The surface this binder covers is a mix of strands, helices and loops on a GGDEF domain-containing protein from Micrococcaceae. The binder is an 85-residue minibinder. Every complex described here is a computed model, and every outcome is a prediction drawn from those models rather than a measurement.

Target sequence, possibly one domain of the full protein: MITTLKAGSAYHVTGNTPQSIQEDLDSAVELARQQAMKDGRHGVLVTRHDPASFTVALSHEVPYGTTQEACQIRTVQR

Starting binder: LRVRIRIERDPKGELEIIIDVENPSEDQIVYFRLYDAGLADKDIYRLSAERDWDTGALRWRIGAPDGLSLRDAEEVLERVRRALQ

Each mutant is made from the running best and compared with it. Mutations are always in the binder.

Take p.Glu50Tyr, in the binder's third strand. The starting design has no reliable pose, so Glu50 has no contacts to assign. The mutation is predicted to be unfavorable, and the start remains the running best. The mutant cannot be placed reliably either, which leaves the drop unexplained.

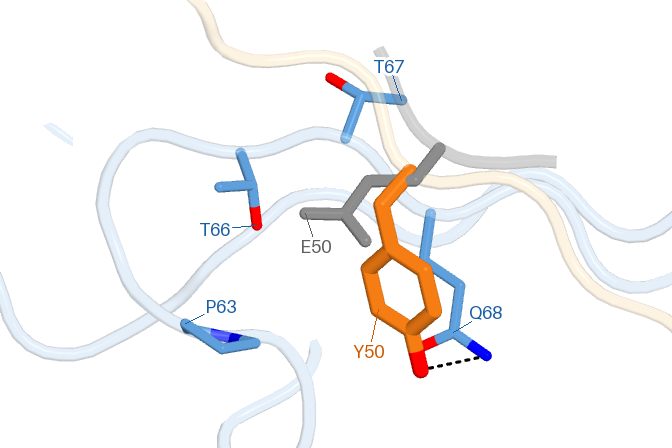
Close-up of p.Glu50Tyr, with the old side chain in gray, the new one in orange and target Pro63, Thr66, Thr67 and Gln68 in blue. Only one of the repeated predictions is pictured each time, with dashes for its possible hydrogen bonds; the text follows the consensus of the predictions, so the two can differ.

With p.Trp53Ser, a loop tryptophan, its partners likewise undefined, becomes small and polar. Predicted binding drops, so Trp53 stays. The pose is still uncertain, and the loss of a large aromatic surface is only a guess at the cause.

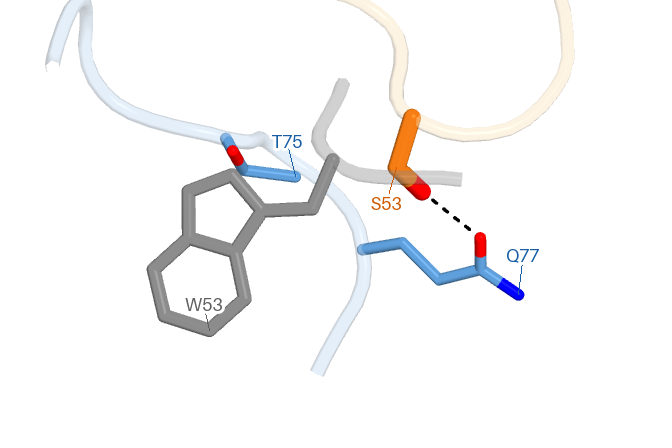
Close-up of p.Trp53Ser, with the old binder laid onto the new pose and target Thr75 and Gln77 drawn.

Consider p.Ala49Lys, in the third strand, where the alanine has no assignable contacts. Relative to the running best, predicted affinity is raised, and the mutation is carried forward. The complex now has a defined pose: Lys49 lies against target Glu69, forming a backbone-to-backbone hydrogen bond and a salt bridge with it. In this background, a positive charge near that glutamate plausibly helps the binder settle.

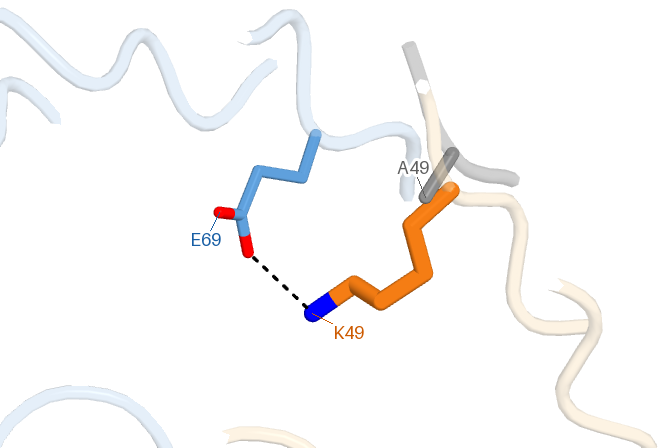
Close-up of p.Ala49Lys with target Glu69.

In the first helix, p.Asp27Ser replaces an aspartate that sits close to target Glu69, another negative charge. The computed verdict is a greatly improved binder, which becomes the running best. Ser27 makes a hydrogen bond from its backbone to target Gln22. Binder Trp60 now rests on target Glu69, while binder Glu50 comes away from target Thr66 and Gln68. Relief of charge repulsion is the likeliest reason for the gain.

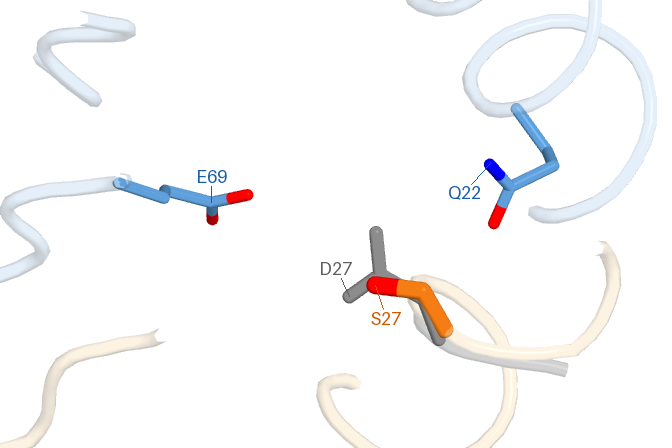
Close-up of p.Asp27Ser with target Gln22 and Glu69.

The mutation p.Leu47Phe enlarges a third-strand leucine that packs against target Cys71 and pairs with its backbone. This variant is predicted to bind far worse and is set aside. Phe47 only grazes Cys71, the backbone bond is gone, and binder Trp60 loses that cysteine too. The ring probably fits poorly between the paired strands, and new contacts elsewhere, including a salt bridge from binder Asp43 to target Arg74, do not compensate.

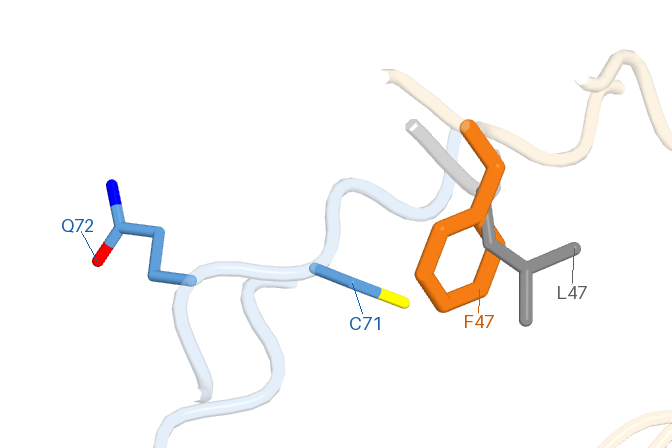
Close-up of p.Leu47Phe with target Cys71 and Gln72.

Next is p.Trp53Thr. In the current pose, the loop tryptophan nestles against target Arg33, Gly43, Val44, Tyr64, Gly65 and Thr66, and hydrogen-bonds to Thr67 and the backbones of Gly65 and Thr66. The prediction is strongly unfavorable, so Trp53 is kept. With threonine there is no dependable pose. Together with the serine result, this suggests an anchor that small polar side chains cannot replace.

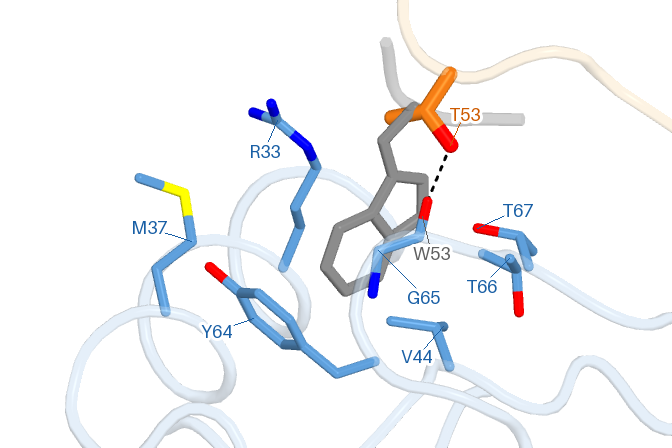
Close-up of p.Trp53Thr with target Arg33, Met37, Val44, Tyr64, Gly65, Thr66 and Thr67.

With p.Asp41Tyr, a loop aspartate that has no consistent target contact becomes aromatic. Modelled binding drops sharply, and the running best stands. Tyr41 does reach target Thr75 and Val76, and binder Gln28 picks up target Pro18. However, binder Leu47 loses its backbone bond to target Cys71, and binder Trp60 leaves target Glu69. The new packing may come at the price of disturbing the strand pairing.

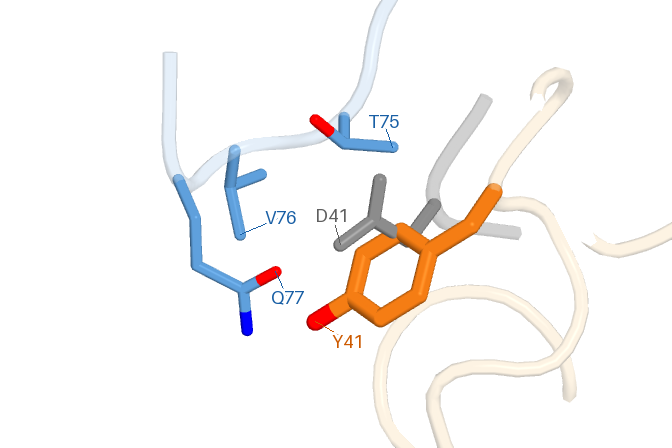
Close-up of p.Asp41Tyr with target Thr75, Val76 and Gln77.

Consider p.Asp52Gln, at a third-strand position that just brushes target Gly65. Predicted affinity is neither clearly raised nor lowered, so Asp52 stays. Gln52 lightly touches target Gly65 and Thr66, probably too little to matter. The backbone bond between binder Leu47 and target Cys71 disappears here as well, so its loss alone need not be costly.

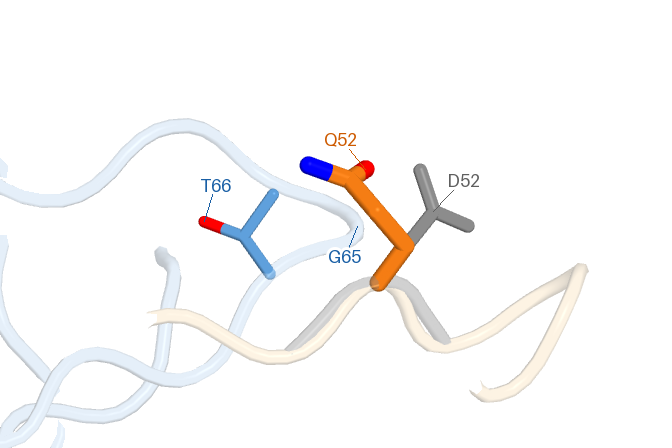
Close-up of p.Asp52Gln with target Gly65 and Thr66.

The mutation p.Leu47Asn swaps the leucine that packs and pairs with target Cys71 for a polar residue of similar size. The predicted verdict is a severely impaired binder, and leucine is retained. No trustworthy pose remains. Given the phenylalanine result, this position seems to need both hydrophobic character and a leucine-like shape.

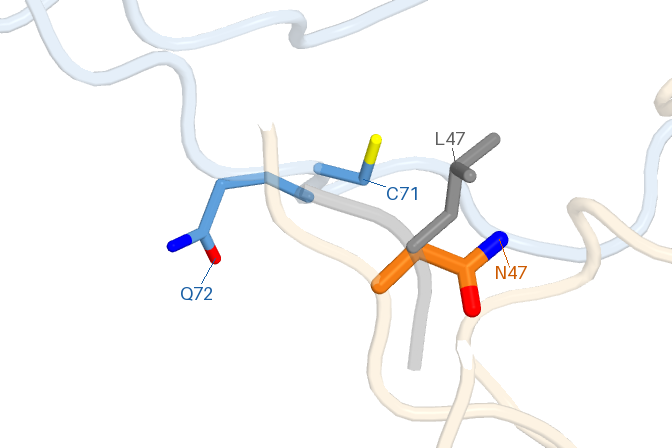
Close-up of p.Leu47Asn with target Cys71 and Gln72.

In the first helix, p.Tyr31Phe removes the hydroxyl from a ring lying against target Arg48 and Cys71. This variant is expected to bind better and becomes the running best. Phe31 keeps both partners and adds target Ile73, which also gains packing from binder Tyr35 and a backbone bond with binder Lys42. On the other hand, Lys42 nears the like-charged target Arg74, and binder Trp60 loses target Cys71. The less polar ring probably suits the hydrophobic patch formed by Cys71 and Ile73.

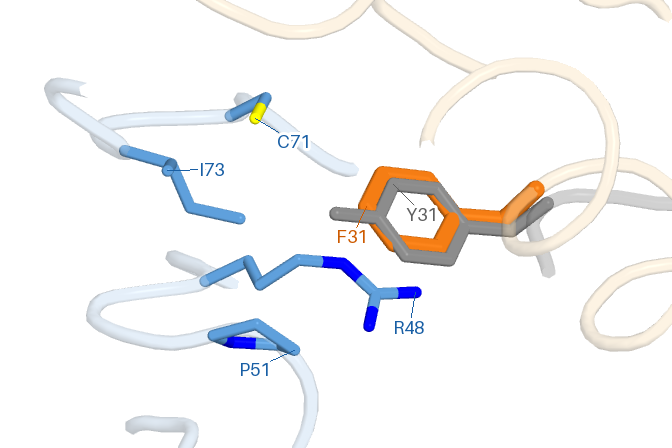
Close-up of p.Tyr31Phe with target Arg48, Pro51, Cys71 and Ile73.

Next, p.Asp43Arg reverses the charge of a loop residue that leans on target Arg74 and forms a salt bridge with it. The prediction is essentially no effect, and Asp43 stays. Arg43 instead contacts target Thr75 and hydrogen-bonds to its backbone, so one interaction may simply substitute for the other.

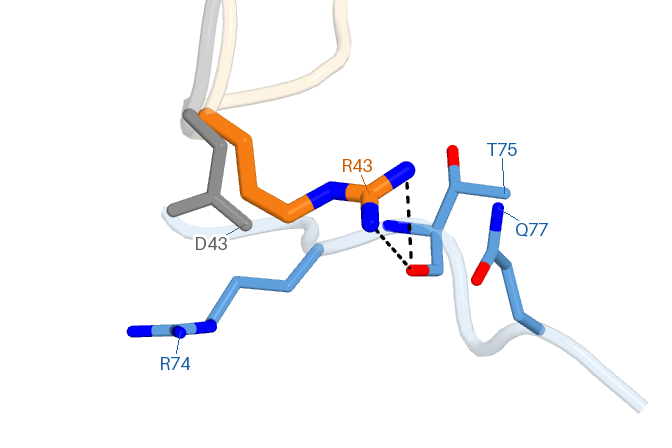
Close-up of p.Asp43Arg with target Arg74, Thr75 and Gln77.

With p.Glu50Gln, a third-strand glutamate that skims target Thr67 and Gln68 loses its charge. Computed binding stays level, and the mutation is not kept. Gln50 makes the same faint contacts, suggesting that the charge contributes little here.

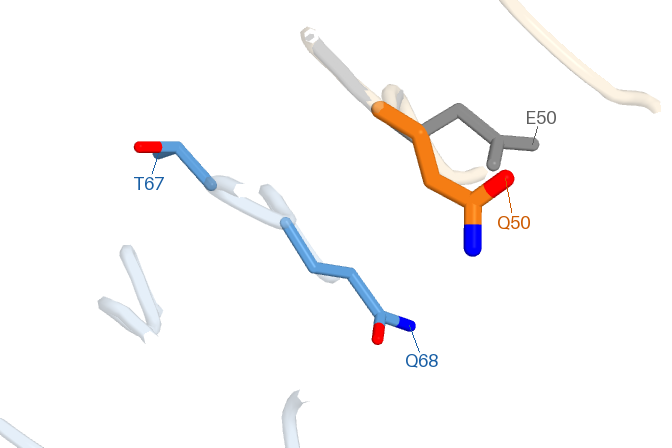
Close-up of p.Glu50Gln with target Thr67 and Gln68.

Consider p.Glu50Tyr again, now that the glutamate has a defined place at the fringe of target Thr67 and Gln68. Predicted affinity is about unchanged, and Glu50 remains. Tyr50 settles against target Thr66 without evident benefit. The same mutation was unfavorable in the starting design, so its effect appears to depend on the background.

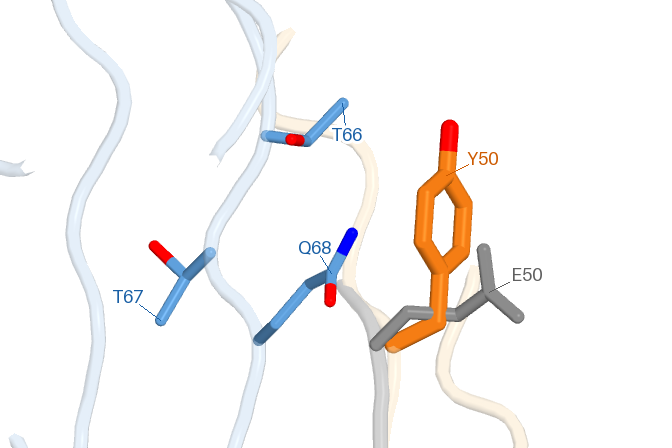
Close-up of p.Glu50Tyr with target Thr66, Thr67 and Gln68.

In the fourth strand, p.Trp60Asp replaces a tryptophan that at this stage only grazes target Glu69. The computed verdict is a greatly impaired binder, so Trp60 stays. Asp60 has no lasting target contact, and the salt bridge from binder Lys49 to Glu69 is lost. A new acid near that glutamate may be repelled, and the tryptophan may also support the binder's own fold.

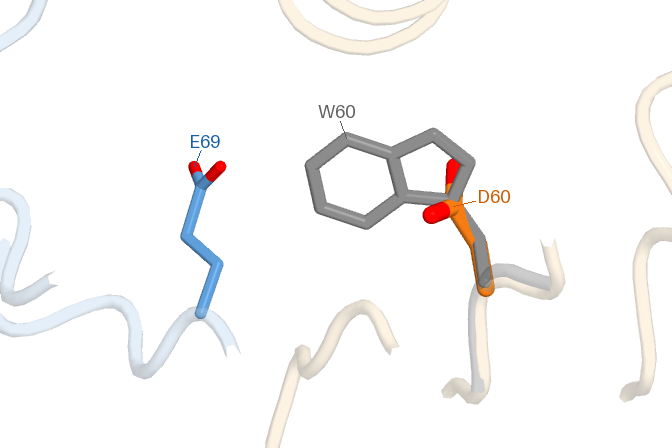
Close-up of p.Trp60Asp with target Glu69.

The mutation p.Lys49Tyr changes the lysine that meets target Glu69 through packing, a backbone bond and a salt bridge. This variant is predicted to bind far worse and is dropped. Tyr49 keeps the first two interactions but cannot form the salt bridge. Binder Glu50 gains target Thr66 and Gln68, while binder Phe31 and Leu47 both lose their hold on target Cys71. The bulky ring plausibly pries this part of the interface apart.

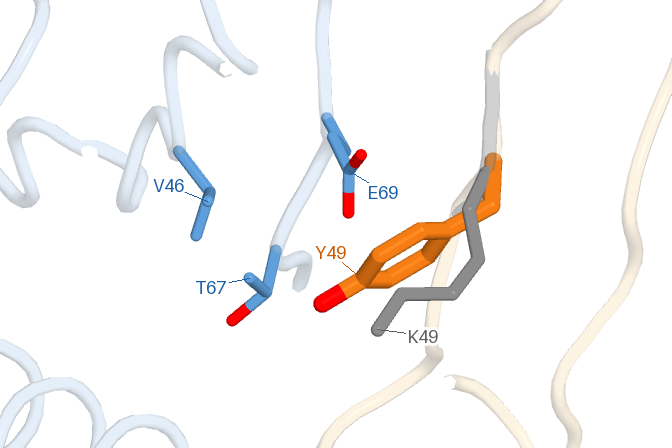
Close-up of p.Lys49Tyr with target Val46, Thr67 and Glu69.

Then p.Ala40Leu enlarges a loop alanine in glancing contact with target Cys71 and Ile73. It is predicted to be strongly unfavorable, and Ala40 is kept. The mutant has no reliable pose, so contacts cannot supply a reason, though there may be too little room for leucine.

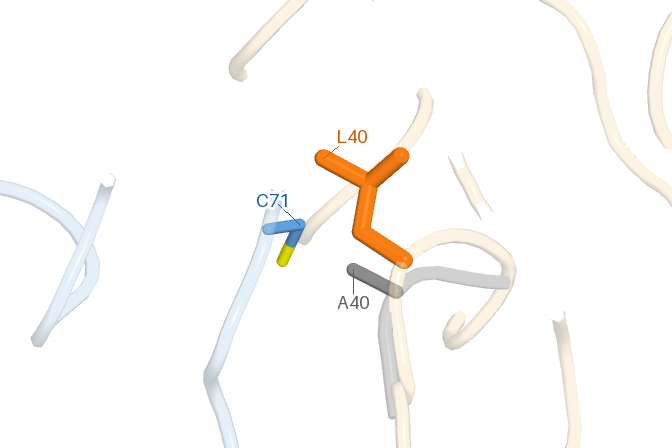
Close-up of p.Ala40Leu, with the variant laid onto the earlier design's pose and target Cys71 drawn.

With p.Lys49Ala, the lysine that packs, pairs and forms a salt bridge with target Glu69 returns to the starting alanine. Predicted binding rises, making this the running best. Ala49 keeps only the backbone bond, while binder Arg51 gains a salt bridge with target Asp26. One reading is that lysine helped while binder Asp27 crowded Glu69 with negative charge, and became dispensable once that acid was gone. Tyrosine's penalty would then reflect its bulk more than the missing charge.

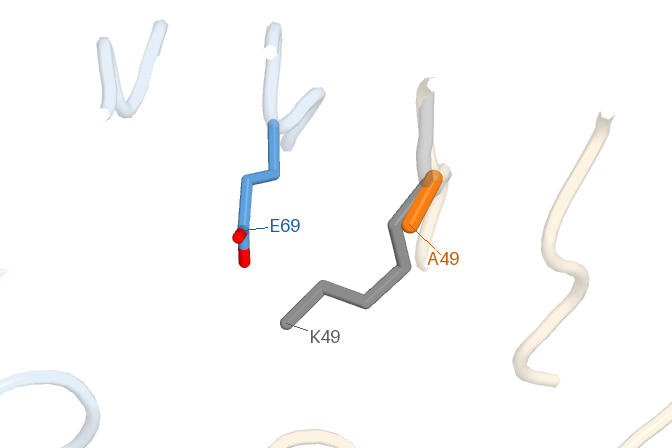
Close-up of p.Lys49Ala with target Glu69.

The best design overall is therefore p.Asp27Ser + p.Tyr31Phe, which is predicted to bind far better than the start and has a confidently modelled interface.

Its sequence: LRVRIRIERDPKGELEIIIDVENPSESQIVFFRLYDAGLADKDIYRLSAERDWDTGALRWRIGAPDGLSLRDAEEVLERVRRALQ

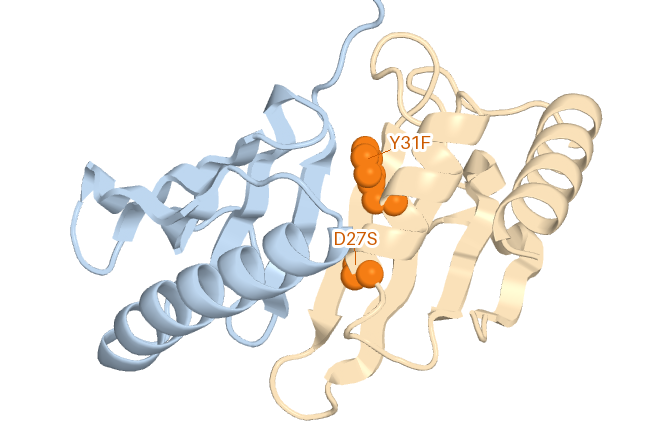
The whole final complex, with the target in pale blue, the binder in pale orange and the side chains of p.Asp27Ser + p.Tyr31Phe as orange spheres.

For this target, the predictions favor a binder that pairs a strand with it, backbone to backbone: binder Leu47, Ala49 and Arg51 meet target Cys71, Glu69 and Thr67, respectively. Loop residues extend the pairing at either end, binder Lys42 with target Ile73 and binder Trp53 with target Gly65. The preferred binder side chains are a large aromatic anchor at 53, a leucine-shaped hydrophobe at 47 and, once the acid at 27 is gone, a small residue at 49.

The binder's first helix supplies much of the rest. The models favor a small neutral residue at 27 and a nonpolar ring at 31. Binder Gln28, Phe32 and Tyr35 also cover target residues including Pro18, Ile21 and Pro51, though none of these three was varied.

Among binder positions, the predictions argue against acids at 27 or 60, near target Glu69, against aromatic rings at 41, 47 or 49, against extra bulk at 40, and against small polar replacements at 47 or 53. Tryptophan is worth keeping at 60 despite its modest contact. With the pose established, positions 43, 50 and 52 tolerate the substitutions tried but offer no predicted gain.